Researcher: A tryptophan stands out at this site, a large aromatic side chain beside a helical surface made mostly of alanines. The target is a bacterial Dabb family protein, and the design is a 74-residue minibinder.

Target: MFVHIFAFKWNDGATAAHIAAAKAAVVAFKDTCPGLVDVFIGENVSANSPGYTTSAAMLFTDRAAYDAYVVHPDHQALLGWLVPLIDPLEIDFEA

Starting design: SKEHEDFIAIVRGERARLEAALANGRPSKARIAKAERLIREFEEAANNPNAANEEFIRIYVEMIKATSSIIRSQ

A model of the two together, with the target as the first chain:
């Protein structure tokens, strides 16, 4: 199992619609990315990660499935509009 | 509004990807019909000043799936 975890700080240009679209696009990867087992995305409620208001975990069968996701055209298209709106934190590990 | 305009631009970008997939691939009749319906739904929503952001979000997600389906079928 390869676990990809991320969280976002949203900059001043982001709106509720951007946040909803990002969440919906991330969930949609379950239908489009081979080897993506499960996706969890929601509001971060931890007092120990201030400002990272959206957080997610993506569970891949193996590292190769994660590497395919990284270059997947749908992922690249999402990043095209998402990256300017966020300051991300990523945690990735084999489980 | 800026939010509305930004989100129309996001969906328009995905429409362009979908149109490229249609042009560069050999999709089934069913995939073509779905893509054409989604494009019409977007055009109708973009021309409706009362369209909710939730409708644009739904269309965006369905376009992502349609684009991926066409690319994978080739």
């Amino acid at each position: 199992m390869f676990v990809h975890i991320f969280a976002f700080k949203w900059n001043d240009g982001a709106t509720a619609a951007h946040i909803a679209a990002a969440k919906a696009a991330v969930v949609a990867f379950k239908d489009t990315c081979p080897g993506l087992v499960d996706v969890f995305i929601g509001e971060n409620v931890s007092a120990n990660s201030p400002g990272y208001t959206t957080s997610a975990a993506m569970l891949f069968t193996d590292r190769a499935a994660y590497d395919a996701y990284v270059v997947h055209p749908d992922h690249q298209a999402l990043l095209g509009w998402l990256v300017p709106l966020i300051d991300p934190l990523e945690i990735d590990f084999e489980a | 509004s800026k939010e509305h305009e930004d989100f129309i631009a996001i969906v328009r970008g995905e429409r362009a990807r979908l149109e490229a997939a249609l042009a560069n691939g050999r999709p089934s009749k069913a995939r073509i019909a779905k893509a054409e319906r989604l494009i019409r739904e977007f055009e109708e929503a973009a021309n409706n000043p009362n369209a909710a952001n939730e409708e644009f979000i739904r269309i965006y997600v369905e376009m992502i799936k349609a684009t991926s389906s066409i690319i994978r079928s080739q």

How do they meet?

Modeller: Every structure and binding effect here is computed, not measured. The binder lays its first and third helices across the target's Trp81, the alanine-rich stretch from Ala17 to Ala25, and the acidic Asp31 and Asp74. Each mutant is built on the reference, the best design so far, and compared with it.

Researcher: After Asn53Gln, does the binder attach better than before?

Modeller: Yes, it is predicted to attach better, and this becomes the reference. In helix 3, Asn53 only grazes the target's Ala17, while the longer glutamine brushes Ala16, Ala17 and Ala20. The binder's Glu3 gains a hydrogen bond to Thr15 and contact with His18, and its Asp6 a hydrogen bond to His18, though Phe7 leaves Ala21 and Ser68 stops resting on Thr32. The benefit may come from this resettling.

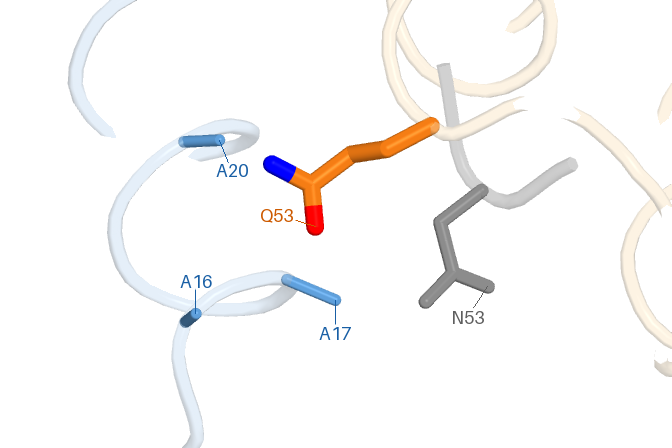
Asn53Gln near Ala16, Ala17 and Ala20, with the old side chain gray, the new one orange and target residues blue. These views use one predicted model apiece and draw its polar contacts as dashes; the description keeps to bonds found in a majority of the models.

Researcher: Can the His4Arg mutant out-bind the reference?

Modeller: No, it is predicted to fall far short, with no reliable bound arrangement. His4, in helix 1, has no lasting contact with the target, so the contacts don't explain the loss.

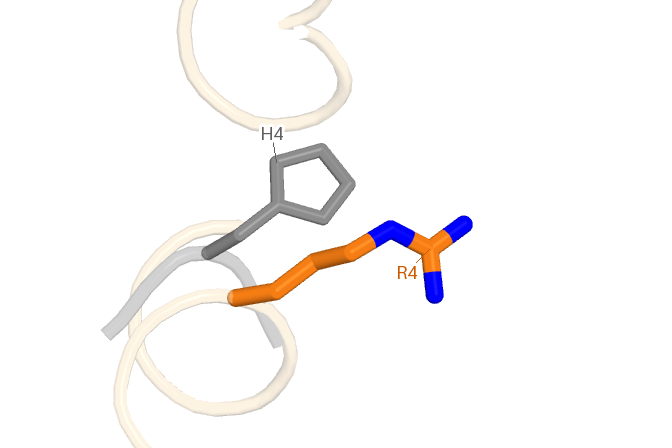
His4Arg, with no target residue close enough to be drawn.

Researcher: What's the verdict on Glu14Ala?

Modeller: Unfavourable, with weaker predicted binding. Glu14 in helix 1 just reaches the target's Ala77, and alanine makes no steady contact. The binder's Ile64 also loses touch with Asp74, so the longer side chain may help position its neighbours.

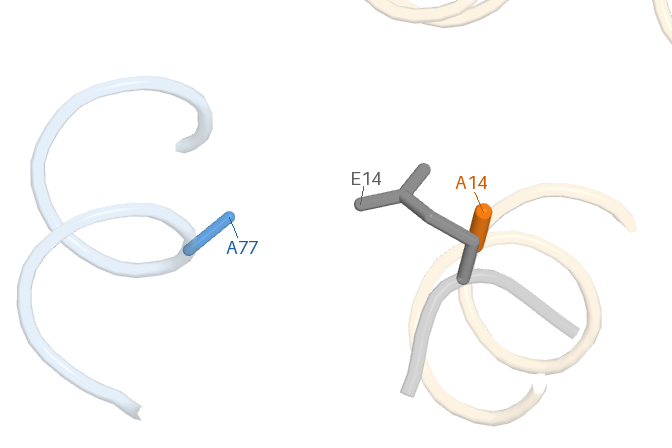
Glu14Ala beside the target's Ala77.

Researcher: Does Glu3Asn help the binder attach?

Modeller: No, it is expected to attach far less well. Glu3, at the start of helix 1, hydrogen-bonds to the target's Thr15 and lies against Thr15 and His18. With asparagine, the model cannot place the binder with confidence. Asparagine is both shorter and uncharged, and either difference could matter.

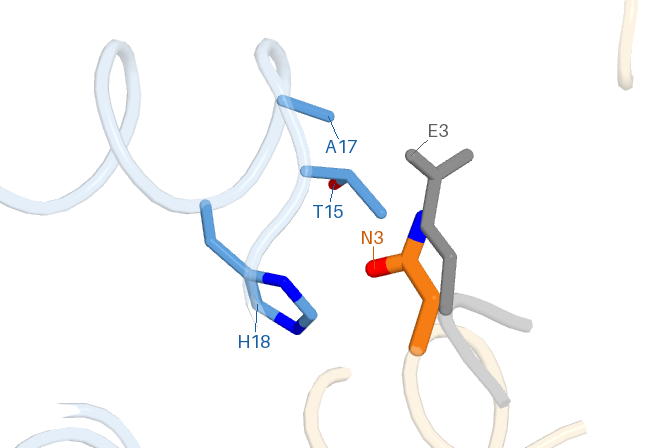
Glu3Asn with the target's Thr15, Ala17 and His18.

Researcher: Can Lys65Asn beat the reference?

Modeller: No, its predicted binding falls far short. Lys65 in helix 3 rests against the target's Asp31 and forms a salt bridge with it. Asparagine has neither the reach nor the positive charge, which plausibly explains why no dependable complex emerges.

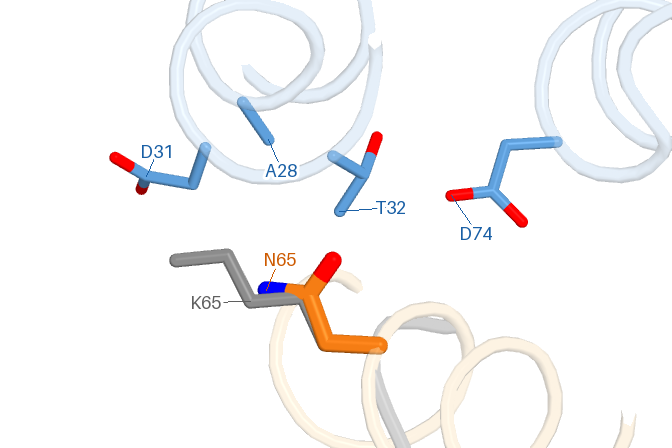
Lys65Asn laid onto the earlier design's pose, with the target's Ala28, Asp31, Thr32 and Asp74.

Researcher: How does Ser68Arg come out?

Modeller: Very unfavourably, with much weaker computed binding. Ser68 in helix 3 hydrogen-bonds to the target's Asp74. Arginine might seem a natural partner for aspartate, but the mutant has no convincing placement. Where a small serine already reaches, there is probably too little room for so long a side chain.

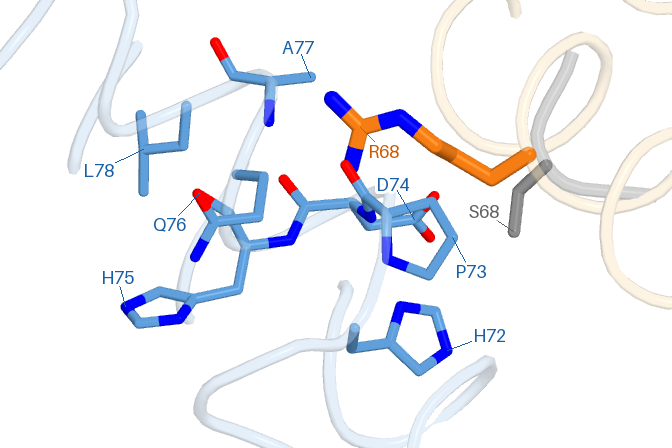
Ser68Arg laid onto the earlier design's pose, with target residues His72 to Leu78, including Asp74.

Researcher: Is attachment better after Arg17Tyr?

Modeller: No, it is predicted to be far worse. Arg17 in helix 1 forms a salt bridge with the target's Asp74, hydrogen-bonds to the backbone of Pro73 and leans on Ala77. Tyrosine leaves the binding mode uncertain, likely because a rigid, neutral ring cannot stand in for a flexible chain with a charged tip.

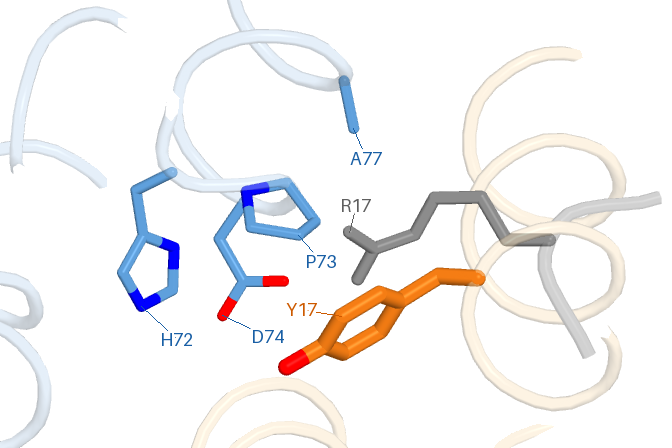
Arg17Tyr with the target's His72, Pro73, Asp74 and Ala77.

Researcher: Can the Lys65Phe mutant out-bind the reference?

Modeller: No, it falls far short in the prediction, without a trustworthy pose. Phenylalanine offers plenty of nonpolar surface but cannot keep lysine's salt bridge to the target's Asp31. A small polar replacement and a large aromatic one both fare badly, which points to the positive charge.

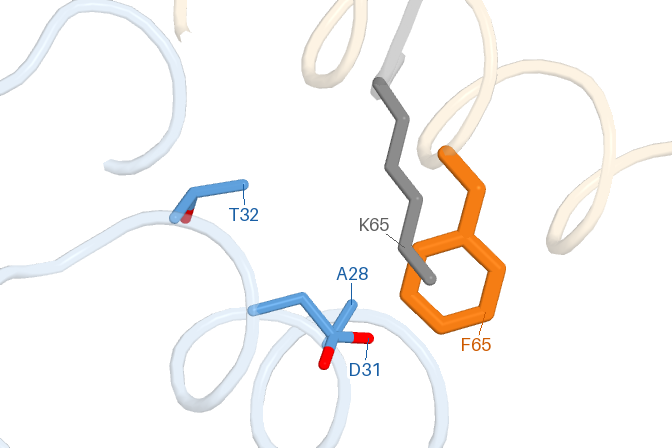
Lys65Phe with the target's Ala28, Asp31 and Thr32.

Researcher: What's the verdict on Ile10Leu?

Modeller: Strongly unfavourable, with much weaker predicted binding. Ile10 in helix 1 sits against the target's Trp81, and with leucine the model finds no secure docking. The two are equally large and similarly hydrophobic, but leucine branches farther from the backbone, so the fit against the ring seems to depend on shape.

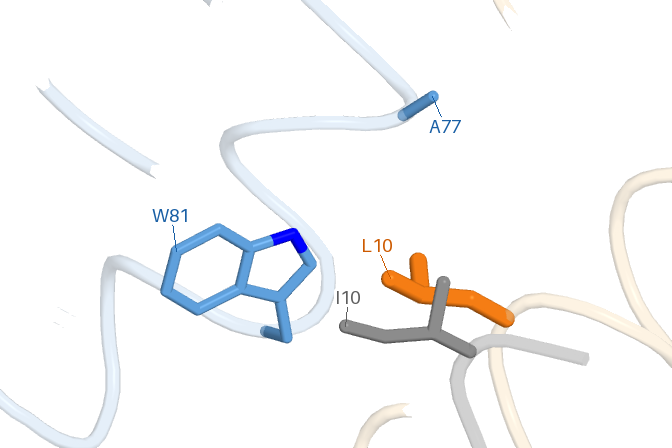
Ile10Leu with the target's Ala77 and Trp81.

Researcher: After Glu3Asp, does the binder hold on better?

Modeller: No, it is predicted to hold less well. Aspartate keeps the hydrogen bond and packing with the target's Thr15 but loses His18, and the binder's Tyr60 comes away from Ala25. Since this costs less than asparagine does, both charge and length appear to count in this reference.

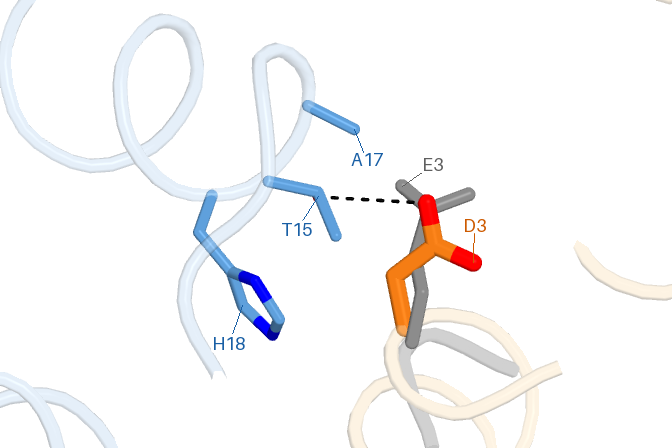
Glu3Asp with the target's Thr15, Ala17 and His18.

Researcher: Can Arg31Gln outdo the reference?

Modeller: Yes, by a large predicted margin, and it becomes the new reference. Binder position 31 is in helix 2, where neither side chain steadily touches the target. The differences appear in helix 1: Asp6 gains a hydrogen bond to the target's Thr15, and Ile10 settles against His18 and Ala21, while Glu3 gives up Thr15 and His18. The closer seating of Ile10 may supply the gain, but the contacts don't show how a distant change brings it about.

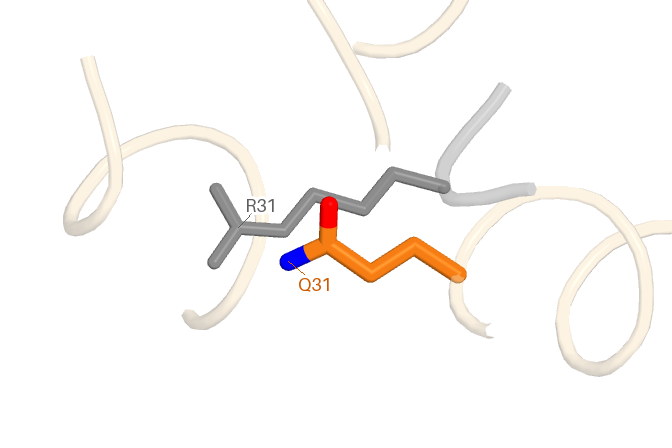
Arg31Gln, with no target residue near enough to be shown.

Researcher: What's the verdict on Tyr60Phe?

Modeller: Unfavourable, as modelled binding weakens. Either ring, projecting from helix 3, covers the target's Ala21 and Ala25, but only tyrosine has the hydroxyl that hydrogen-bonds to Trp81. With the packing retained, that bond is the likely difference.

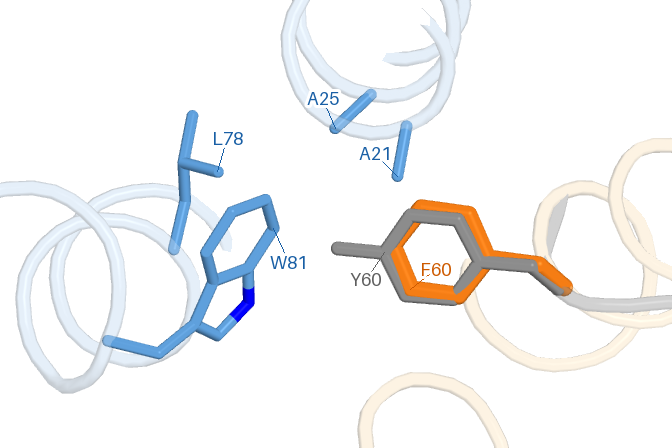
Tyr60Phe with the target's Ala21, Ala25, Leu78 and Trp81.

Researcher: Does the binder attach better with Asp6Leu?

Modeller: No, it is expected to attach far less well, and its position on the target becomes doubtful. Asp6 in helix 1 hydrogen-bonds to the target's Thr15 and lies against His18. Leucine's side chain cannot hydrogen-bond, so it presumably leaves this polar patch without a partner.

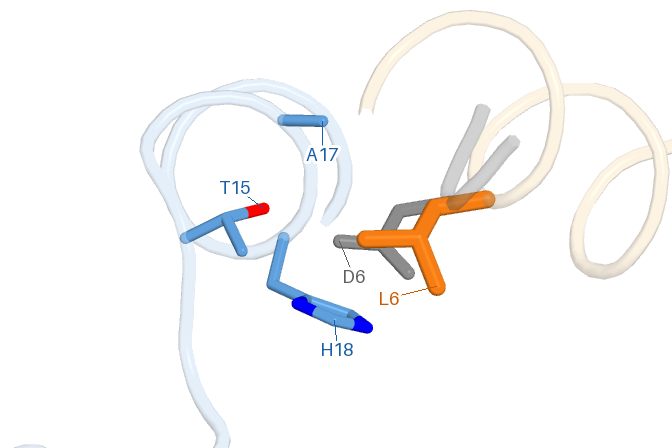
Asp6Leu with the target's Thr15, Ala17 and His18.

Researcher: Can the Asp6Gln mutant out-bind the reference?

Modeller: No, it is predicted to fall short, though by less than leucine. Glutamine touches the target's Thr15 and His18, but hydrogen-bonds to His18 instead of Thr15. The binder's Glu3 also picks up Ala16 and a hydrogen bond to the backbone of Ala17. These additions don't compensate, suggesting that polarity helps at position 6 but a short, acidic side chain suits it best.

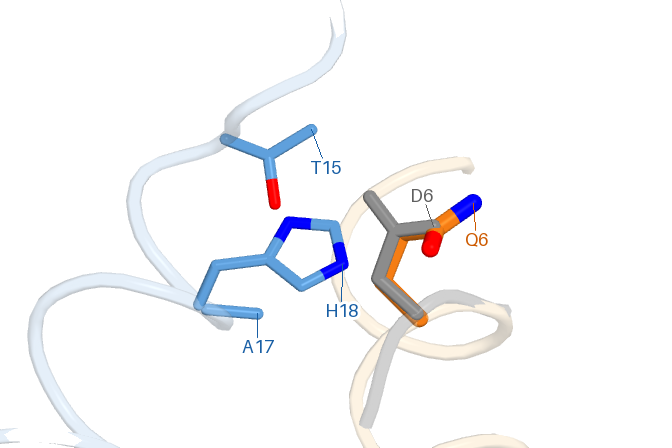
Asp6Gln with the target's Thr15, Ala17 and His18.

Researcher: And the verdict on Gln53Asp?

Modeller: Favourable: predicted binding improves, and this is now the reference. Gln53 only skims the target's Ala20, aspartate has no lasting contact, and the binder's Ile57 loses Ala24. The contacts don't account for the gain. Aspartate often stabilises the start of a helix, so an effect within the binder is possible, though that would not explain glutamine's earlier advantage over asparagine.

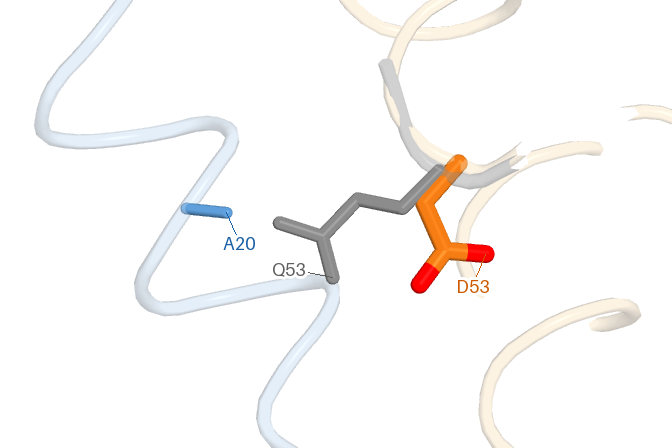
Gln53Asp near the target's Ala20.

Researcher: Does Val61Ile make the binder attach better?

Modeller: No, it attaches less well in the prediction. Both side chains, in helix 3, rest on the target's Ala24, and the binder's Arg72 even gains a hydrogen bond to the backbone of Thr32. No lost contact explains the result; perhaps the extra carbon crowds a spot that valine already fills.

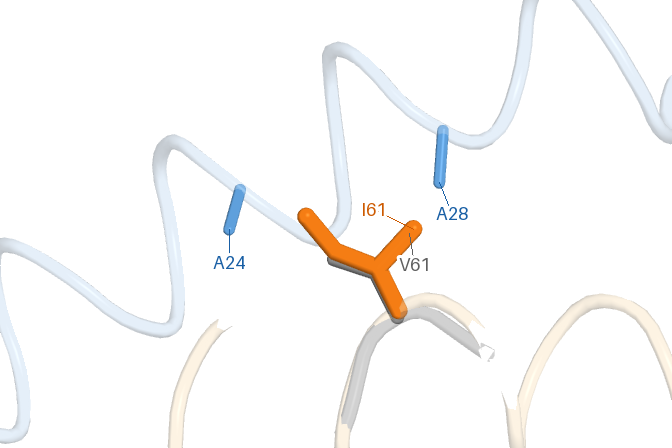
Val61Ile with the target's Ala24 and Ala28.

Researcher: Can Ile71Leu beat the reference?

Modeller: No, it is predicted to roughly tie, so the reference keeps isoleucine. Near the end of helix 3, Ile71 makes only glancing contact with the target's Pro73, while leucine lies properly against it. Added contact at this edge apparently earns little.

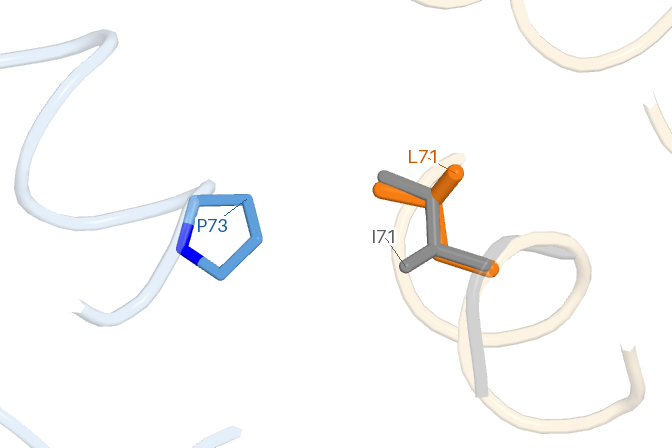
Ile71Leu beside the target's Pro73.

Researcher: What's the verdict on Phe7Glu?

Modeller: Unfavourable, with weaker computed binding. Phe7 in helix 1 rests on the target's Ala17, and so does glutamate. But alanine's methyl group offers nothing to a charge, so the broad nonpolar ring is probably the better cover.

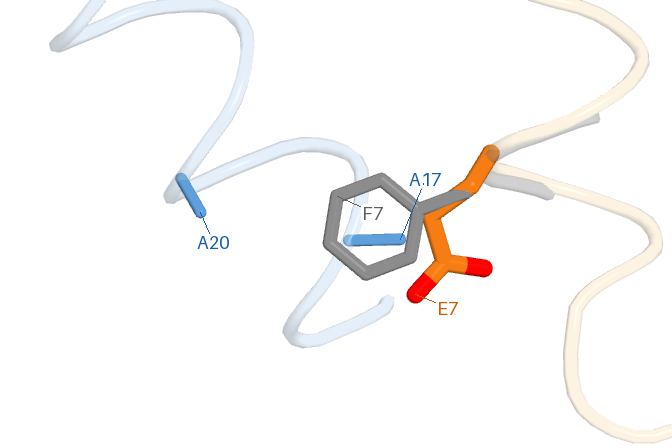
Phe7Glu with the target's Ala17 and Ala20.

Researcher: Which design is best overall?

Modeller: Arg31Gln/Asn53Asp, with position 53 reached by way of glutamine. It is predicted to bind far better than the start, with a confidently modelled interface.

Final design: SKEHEDFIAIVRGERARLEAALANGRPSKAQIAKAERLIREFEEAANNPNAADEEFIRIYVEMIKATSSIIRSQ

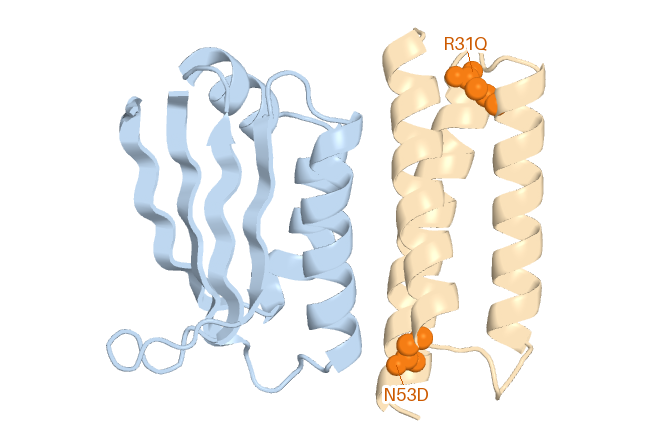
The whole final complex, with the target pale blue, the binder pale orange and side chains that differ from the start as orange spheres.

Researcher: So what does this target want from a binder?

Modeller: The predictions favor a closely fitted nonpolar centre with polar partners around it. In the centre, the binder's Ile10 meets the target's His18, Ala21 and Trp81, and Tyr60 covers Ala21 and Ala25 while hydrogen-bonding to Trp81. Phe7 and Val61 cover more of the alanine surface, as do the unvaried Ile57 and Ile64.

Around that, they favor positive side chains at binder positions 17 and 65 for the target's Asp74 and Asp31, a small hydrogen-bonding serine at 68 for Asp74, and a short acid at 6 for Thr15 and His18. Glu3, His4 and Glu14 are worth keeping despite lying outside the main final contacts.

They disfavor removing either salt bridge, adding bulk at 61 or 68, putting charge at 7 or a nonpolar side chain at 6, and even conservative swaps beside Trp81. The predicted gains come from binder positions 31 and 53, which touch the target little or not at all, so such positions deserve exploring while the contacting side chains stay in place.